Mutating an antibody Fv against KhpA

The target is the bacterial RNA-binding protein KhpA: MTQTVQATLEKLVKALVEHPEEVVITPIEGDGTVVFEVQVNPEDSGKIIGKKGRTINALRTIIRSSANTGTKKVIMELVG

The starting antibody Fv, numbered sequentially along each chain, is: VH: QVQLQQWGAGLLKPSETLSLTCAVYGGSYTKYKISWIRQPPGKGLEWIGEIYTYGRTNYNPSLKSRVTMSVDTSKNQFSLKVSSVTAADTAVYFCARISFLPEPSFVWGKGTTVTVSS VL: QSVLTQPPSASGTPGQRVSISCSGSSSNIGGNDVWWYQQLPGTAPKLLIFYNDLRPSGVPDRFSGSKSGTSASLAISGLRSEDEADYYCAAWDLDVGGWVFGTGTKVTVL

Co-folded model of the target and the binder:
């Protein structure tokens, strides 16, 4: 579940940015939760957030749906 | 263990610039965001905006033309400026640290009371 | 001009369950997650619930959240005198492009 969700997120994020080689996604697993820390080139952060936050909201929805068969809750956060 | 200290001028005249600082102490994680929220006397909460440690900002559209946020990463100090203040800017101003790593952590400053004279 | 609507007050006796509603729209609660804050008198707000139903470390499990459609609810089970506070919901609004807060609910313990 974690590896599959990470691969999906990585593919989506790389498709949205100008510097896909700088995309780093780090899964942090806790008790009942996994947080995907997303790092991108600073010039690309706006492309992940999108106008009024619409893009990052859509990404979170997709990732949450991808994890529906798992037992952990999934959080995506953009850190840079 | 993470602690926030706030300071800045508390009494302003109309048309002056509000300037507040929020300093972050403790914690080992260096990638997070600071949100600024204000609360007029006897009223609810209003989001002013946020700034990430890497410098990206998002501002409340209703305030965006008057708001500037910045960070000094060498000191872990975050600044809020609100220009051209009026009595409507009178409020308690809070900063809050939002971090999801290594686990979700949400720490608020104690607030700074700002009064704009009429 | 998005505001999340909450009842102005709610009350209960110690041990009871109190629920606080938060009513929004498709651009905020309907499309985004709900956060809940507690504000004790004279203090800064404290996060109780994020992402609809998750609790930060240190928040007791008698606080729970839920969301359905464009509305959310905070429940306090086993009500205690220290729960007397103001409670605010919040969500990102996709039309505004920013956080919007609820109108606030004062909980009184009788």
């Amino acid at each position: 579940m974690t590896q599959t969700v990470q691969a999906t997120l990585e593919k989506l994020v790389k498709a949205l940015v100008e510097h896909p080689e700088e995309v780093v996604i780090t899964p942090i697993e806790g008790d009942g939760t996994v947080v995907f820390e997303v790092q991108v080139n600073p010039e690309d952060s706006g492309k992940i957030i999108g106008k009024k936050g619409r893009t990052i909201n859509a990404l979170r929805t997709i990732i949450r749906s991808s994890a529906n068969t798992g037992t952990k809750k999934v959080i995506m956060e953009l850190v840079g | 263990q993470v602690q926030l200290q706030q300071w800045g001028a508390g009494l302003l005249k109309p048309s002056e610039t509000l300037s507040l600082t929020c300093a972050v102490y403790g914690g080992s994680y260096t990638k997070y965001k600071i949100s600024w929220i204000r609360q007029p006397p006897g009223k609810g909460l209003e989001w002013i905006g946020e700034i990430y440690t890497y410098g990206r900002t998002n501002y409340n559209p209703s305030l965006k033309s008057r708001v500037t946020m910045s960070v000094d990463t060498s000191k872990n100090q975050f600044s809020l400026k609100v220009s051209s203040v009026t009595a409507a800017d009178t409020a308690v101003y809070f900063c809050a640290r939002i971090s999801f790593l290594p686990e979700p952590s949400f720490v608020w400053g104690k607030g700074t009371t700002v009064t704009v004279s009429s | 001009q998005s505001v999340l609507t909450q009842p102005p007050s709610a009350s209960g006796t110690p041990g009871q369950r109190v629920s606080i509603s938060c009513s929004g729209s498709s651009s905020n609660i309907g499309g985004n997650d709900v956060w809940w804050y507690q504000q004790l008198p004279g203090t800064a707000p404290k996060l109780l619930i994020f992402y609809n139903d998750l609790r930060p470390s240190g928040v007791p499990d008698r606080f729970s959240g839920s969301k359905s459609g464009t509305s959310a609810s905070l429940a306090i089970s086993g009500l205690r005198s220290e729960d007397e506070a103001d409670y605010y919901c919040a969500a990102w609004d996709l039309d505004v492009g920013g956080w919007v807060f609820g109108t606030g609910t004062k909980v009184t313990v009788l």

Every structure and outcome here comes from computation, and none has been measured.

Round 1 makes heavy-chain Y54N in CDR-H2 of the starting design, our first template. The template has no reliable placement on the target, so the tyrosine's contacts are unknown. Predicted affinity for Y54N is compromised. The variant cannot be placed either, which leaves the drop unexplained, and the tyrosine stays.

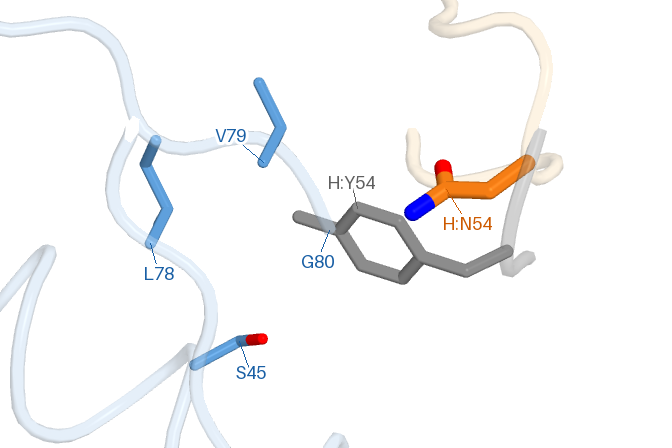
Heavy-chain Y54N, with the old side chain in gray, the new one in orange and target residues S45, L78, V79 and G80 in blue. Throughout, dashed lines are the polar contacts of just the one model drawn; the text follows the consensus of the predictions, so the two can differ.

Round 2 tries light-chain G97D in CDR-L3, again without known contacts. For this variant, the modelled interface binds worse. Its position on the target is too uncertain to suggest why, and the template is unchanged.

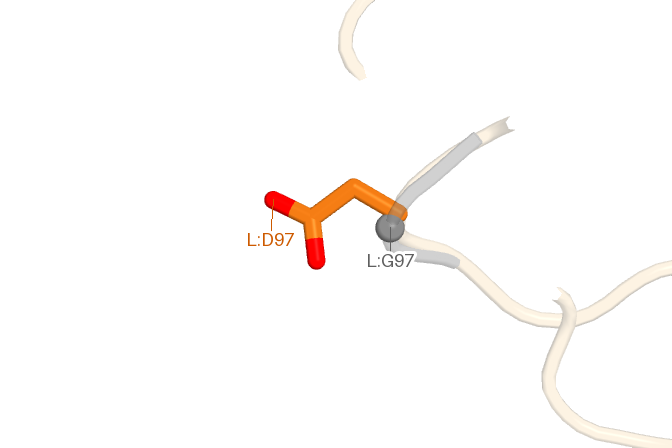
Light-chain G97D, with the old binder laid onto the new pose.

Round 3 is heavy-chain F100S, replacing a CDR-H3 aromatic ring, its partners unknown, with a small polar group. Computed affinity turns out lower. There is still no trustworthy complex to interpret, and the phenylalanine is kept.

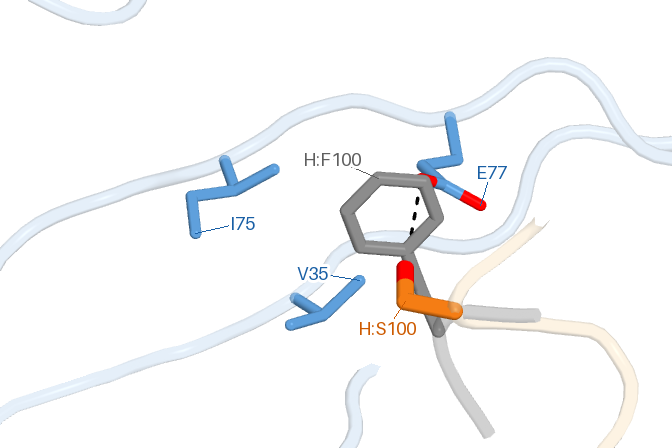
Heavy-chain F100S with target residues V35, I75 and E77.

Round 4 makes light-chain N32T in CDR-L1, where the asparagine's contacts are likewise unknown. In models of the complex, this variant binds far more favorably than the template. The Fv now takes a defined position, although the threonine only grazes target N57. So slight a contact does not explain the gain; perhaps the branched side chain helps shape the loop. N32T joins the template.

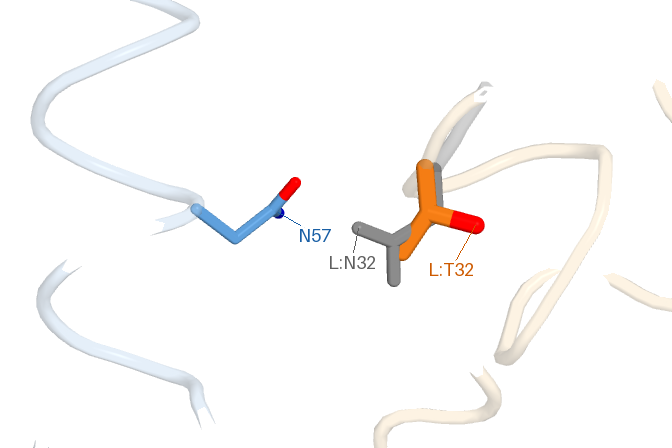
Light-chain N32T with target residue N57.

Round 5 tries light-chain L94Q in CDR-L3. The leucine rests against target R54 and N57, and its backbone hydrogen-bonds to that arginine. With L94Q, the Fv is expected to bind far less avidly, and its placement becomes uncertain again. A flexible, polar glutamine probably makes a poor substitute for a compact hydrophobic group against these residues. The leucine stays.

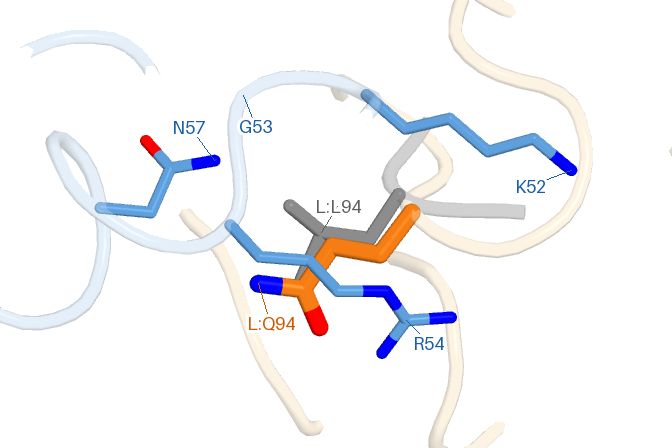
Light-chain L94Q with target residues K52, G53, R54 and N57.

Round 6 moves next door to light-chain D93T. The aspartate has no lasting contact with the target. Predicted affinity for D93T is weakened. The threonine just brushes target K52, while two interactions disappear elsewhere: the backbone hydrogen bond from light-chain G31 to target N57, and the salt bridge from light-chain D95 to target R54. The aspartate may help position its neighbors, and it is retained.

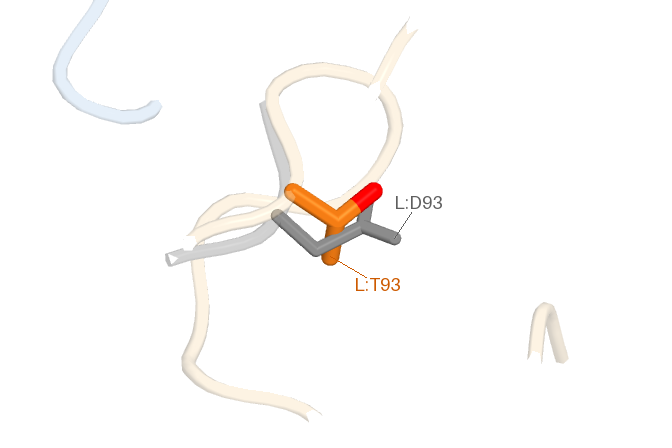
The site of light-chain D93T.

Round 7 is heavy-chain L101S in CDR-H3, where the leucine lies against target I28 and E37. For this variant, the interface is predicted to bind better. The serine gives up target I28 but still touches E37 and now hydrogen-bonds to it. Heavy-chain K31 gains a salt bridge to the same glutamate, while light-chain G31 loses its bond to target N57. A small hydroxyl-bearing residue likely suits this charged neighbor better than a greasy one, which shields the charge from water without offering it a partner. L101S joins the template.

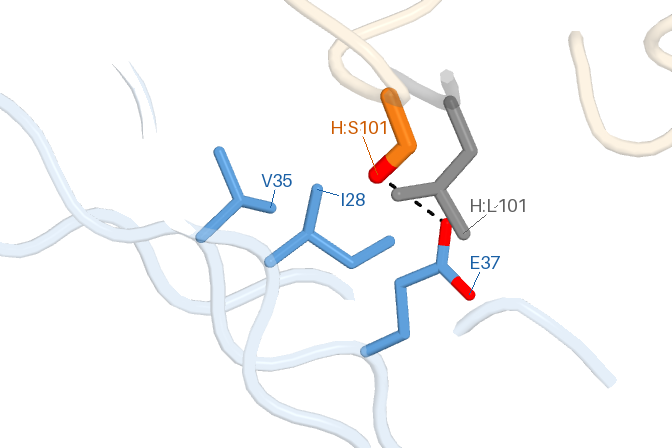
Heavy-chain L101S with target residues I28, V35 and E37.

Round 8 makes light-chain D53E in CDR-L2, lengthening an acid that forms a salt bridge with target K73. Computed affinity comes out about unchanged. Glutamate keeps the bridge, suggesting that the flexible lysine accommodates either length. The bridge from heavy-chain K31 to target E37 is lost at little apparent cost. The template keeps its aspartate.

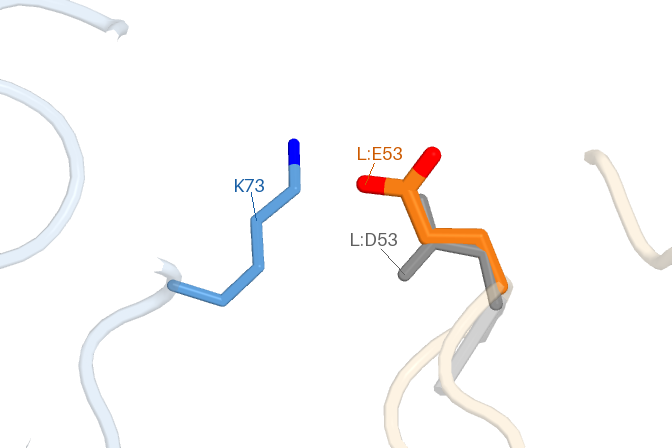
Light-chain D53E with target residue K73.

Round 9 tries light-chain D33F in CDR-L1, where the aspartate forms a salt bridge with target R64. In the modelled complex, the variant binds about as favorably as the template. The ring lies against target R60 and R64. Light-chain G31 regains its bond to target N57, and target R64 picks up a backbone hydrogen bond from light-chain Y51 and a salt bridge from light-chain D53. These contacts plausibly offset the lost charge pair. The mutation is not carried forward.

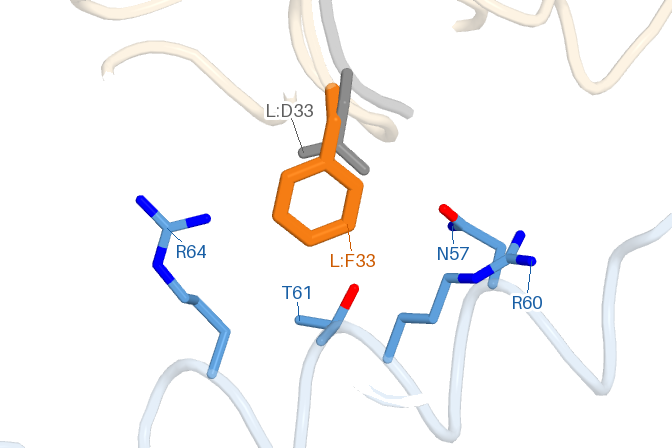
Light-chain D33F with target residues N57, R60, T61 and R64.

Round 10, light-chain L94W, returns to the leucine that touches target R54 and N57. With tryptophan, the Fv is expected to bind far less avidly. The ring sits instead against target I49, K52 and G53, with a hydrogen bond to the K52 backbone, and light-chain D95 gains a salt bridge to that lysine. Meanwhile, heavy-chain K31 and Y54 lose target V79, and heavy-chain R56 loses target I49. Tryptophan seems too bulky for the leucine's spot and may shift the whole Fv. The template stands.

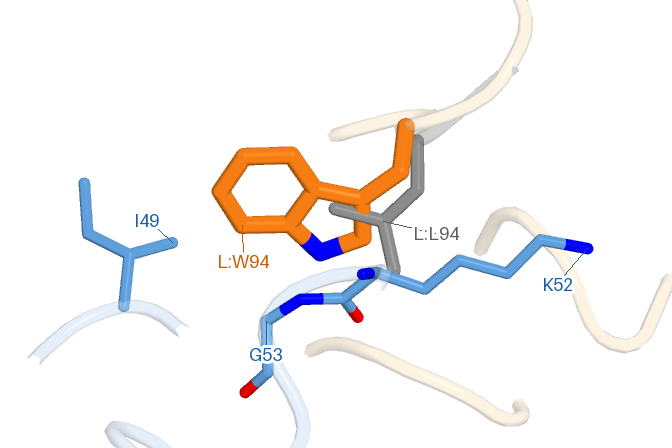
Light-chain L94W with target residues I49, K52 and G53, the old binder laid onto the new pose.

Round 11 is light-chain G31T in CDR-L1, where the glycine now only skims target N57. Predicted affinity is essentially unaltered. The threonine's backbone hydrogen-bonds to target N57, but light-chain Y51 loses a hydrogen bond to target R60. The two changes may cancel, and the glycine stays.

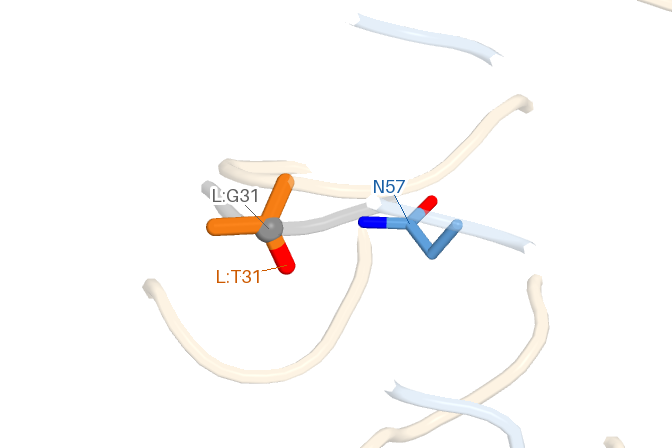
Light-chain G31T with target residue N57.

Round 12 makes heavy-chain Y29F in CDR-H1, removing the hydroxyl from a tyrosine that hydrogen-bonds to target E37. The modelled interface binds much the same. Phenylalanine makes no persistent target contact, and the bridge from heavy-chain K31 to target E37 goes too. Both links appear dispensable, perhaps because heavy-chain S101 still partners the glutamate. The template keeps the tyrosine.

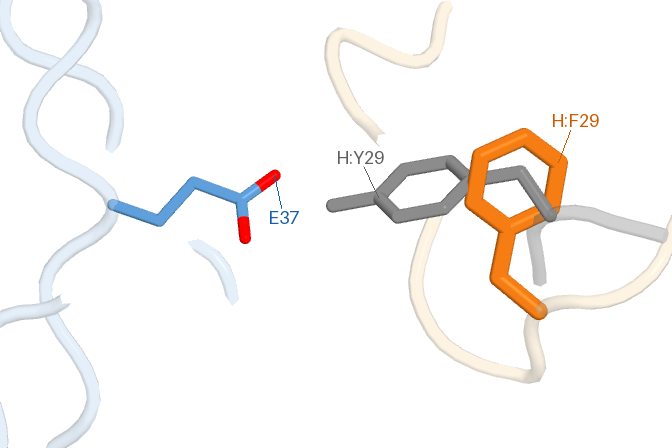
Heavy-chain Y29F with target residue E37.

Round 13 tries light-chain L94I, swapping the leucine beside target R54 and N57 for its isomer. Computed affinity turns out about the same. Isoleucine no longer leans on target N57, but preserves both the packing and the backbone hydrogen bond with target R54. Taken with glutamine and tryptophan, this suggests that the position needs a side chain that is both hydrophobic and medium-sized. Leucine remains in the template.

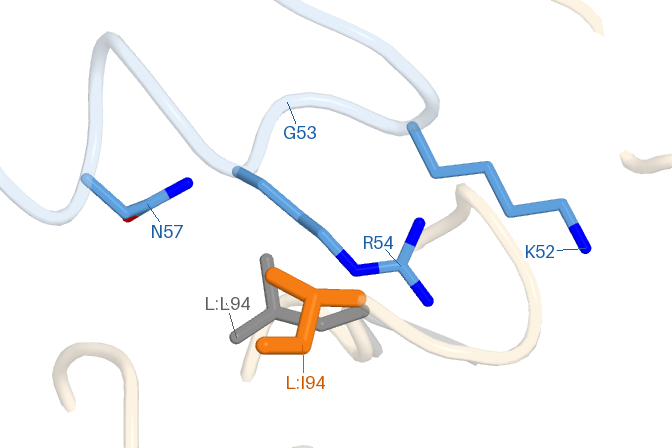
Light-chain L94I with target residues K52, G53, R54 and N57.

Round 14 is light-chain D53Y, at the aspartate paired with target K73. In models of the complex, the variant binds less favorably than the template. Tyrosine lies along the lysine but cannot form a salt bridge. Since glutamate is tolerated here, negative charge is probably what counts, and the aspartate stays.

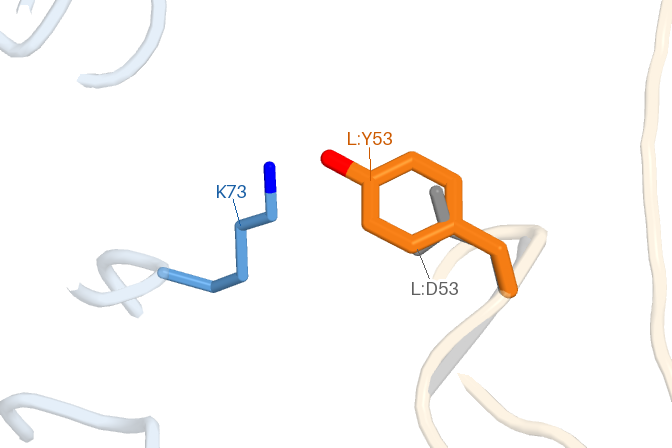
Light-chain D53Y with target residue K73.

Round 15 makes heavy-chain R56F in CDR-H2, where the arginine rests against target I49. With R56F, the Fv is predicted to bind more avidly. The ring covers target S45, G46 and I49. Nearby, heavy-chain Y52 gains contact with target L78, and heavy-chain T53 hydrogen-bonds to the backbone of target G80 through both backbone and side chain. Heavy-chain K31 loses its bridge to target E37, and both it and heavy-chain Y54 leave target V79. A flat, nonpolar ring likely fits this uncharged stretch of helix, where glycine leaves room, better than arginine does. R56F joins the template.

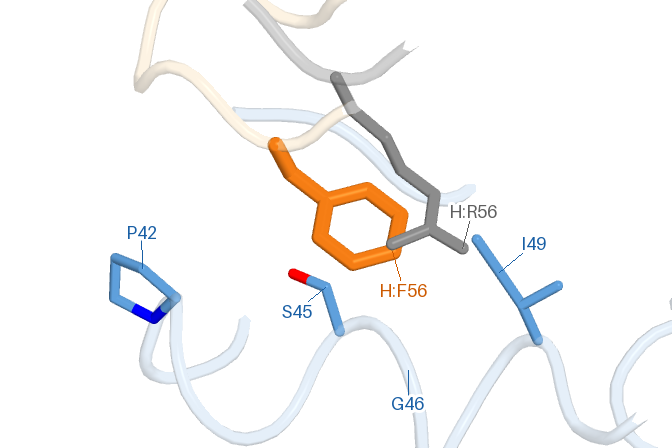
Heavy-chain R56F with target residues P42, S45, G46 and I49.

Round 16 tries heavy-chain E103P in CDR-H3, at a glutamate with no consistent target contact. Predicted affinity is reduced. Proline also stays clear of the target, though heavy-chain S101 gains a hydrogen bond to target E37 and heavy-chain P102 meets target I28. In CDR-H2, heavy-chain Y52 loses target L78, and heavy-chain T53 loses its bonds to target G80. Proline's rigid backbone may reshape one loop at the expense of another's contacts. The glutamate is kept.

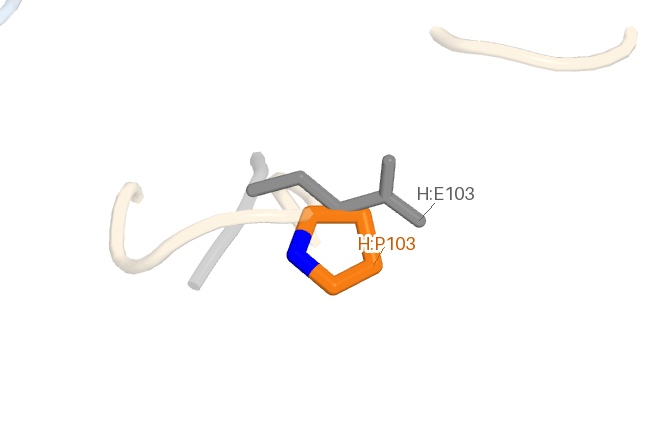
The site of heavy-chain E103P.

Round 17 is heavy-chain Y54G. The tyrosine touches target P42, S45 and G80, hydrogen-bonds to that serine and pairs backbone to backbone with that glycine. For this variant, the computed interface binds about as well. The new residue only grazes target P42 and G80, and heavy-chain T53 loses its bonds to target G80. The contacts do not explain why this costs so little. Asparagine fares worse here in round 1, but on a different template with an uncertain placement. The tyrosine stays.

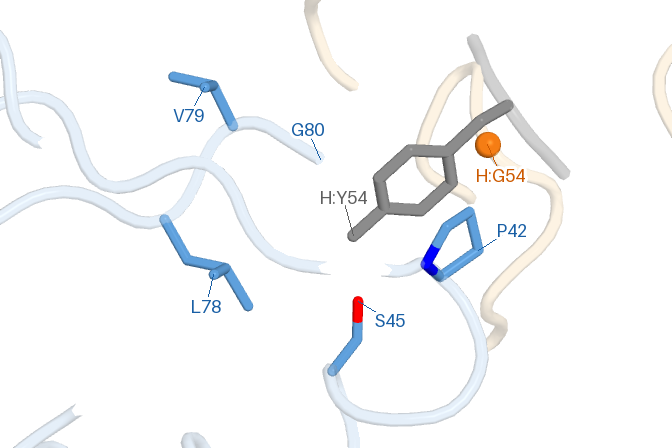
Heavy-chain Y54G with target residues P42, S45, L78, V79 and G80.

Round 18 makes light-chain G31E, at a glycine whose backbone once more hydrogen-bonds to target N57 in the current template. Predicted affinity comes out roughly unchanged. Glutamate keeps that bond, which needs no particular side chain, and this may be why both it and threonine are tolerated. The mutation is not adopted.

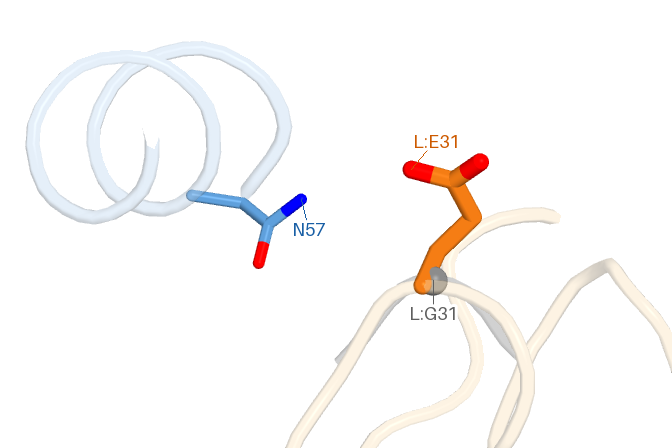
Light-chain G31E with target residue N57.

The best design overall is the round 15 variant, light-chain N32T + heavy-chain L101S + heavy-chain R56F. It is predicted to bind far better than the starting design, and its interface is modelled with confidence.

Its sequence is: VH: QVQLQQWGAGLLKPSETLSLTCAVYGGSYTKYKISWIRQPPGKGLEWIGEIYTYGFTNYNPSLKSRVTMSVDTSKNQFSLKVSSVTAADTAVYFCARISFSPEPSFVWGKGTTVTVSS VL: QSVLTQPPSASGTPGQRVSISCSGSSSNIGGTDVWWYQQLPGTAPKLLIFYNDLRPSGVPDRFSGSKSGTSASLAISGLRSEDEADYYCAAWDLDVGGWVFGTGTKVTVL

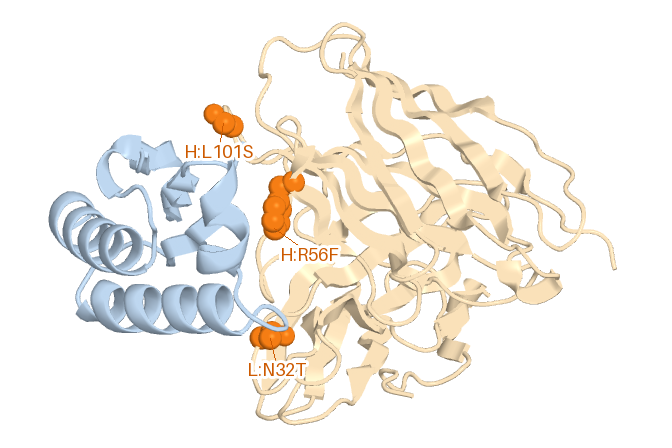
The whole final complex, with the target in pale blue, the Fv in pale orange and side chains that differ from the start as orange spheres.

Against the target's basic surface, the predictions favor a light chain that combines acidic residues with well-sized hydrophobic ones. The clearest preferences are leucine or isoleucine at light-chain 94, against target R54, and aspartate or glutamate at light-chain 53, opposite target K73. Threonine at light-chain 32 brings the largest predicted gain, probably indirectly, and aspartate at light-chain 93 also seems to play a supporting role. Light-chain Y51 and L54 cover the target strand around K73 and I75, while light-chain W92 and D95 engage target K52 through R54, though no mutation tests those four binder residues.

On the heavy chain, the predictions favor phenylalanine over arginine at 56, against the target helix at S45, G46 and I49, and a small polar serine over leucine at 101, beside target E37. Heavy-chain F100, which ends up against target V35 and E77, looks worth keeping, and heavy-chain Y52 and T53 meet the end of the target chain. There is more latitude at light-chain 31 and 33 and heavy-chain 29, while the evidence at heavy-chain 54 is mixed. The predictions argue against a polar or oversized residue at light-chain 94, removing the acid at light-chain 53 or 93, and placing proline at heavy-chain 103.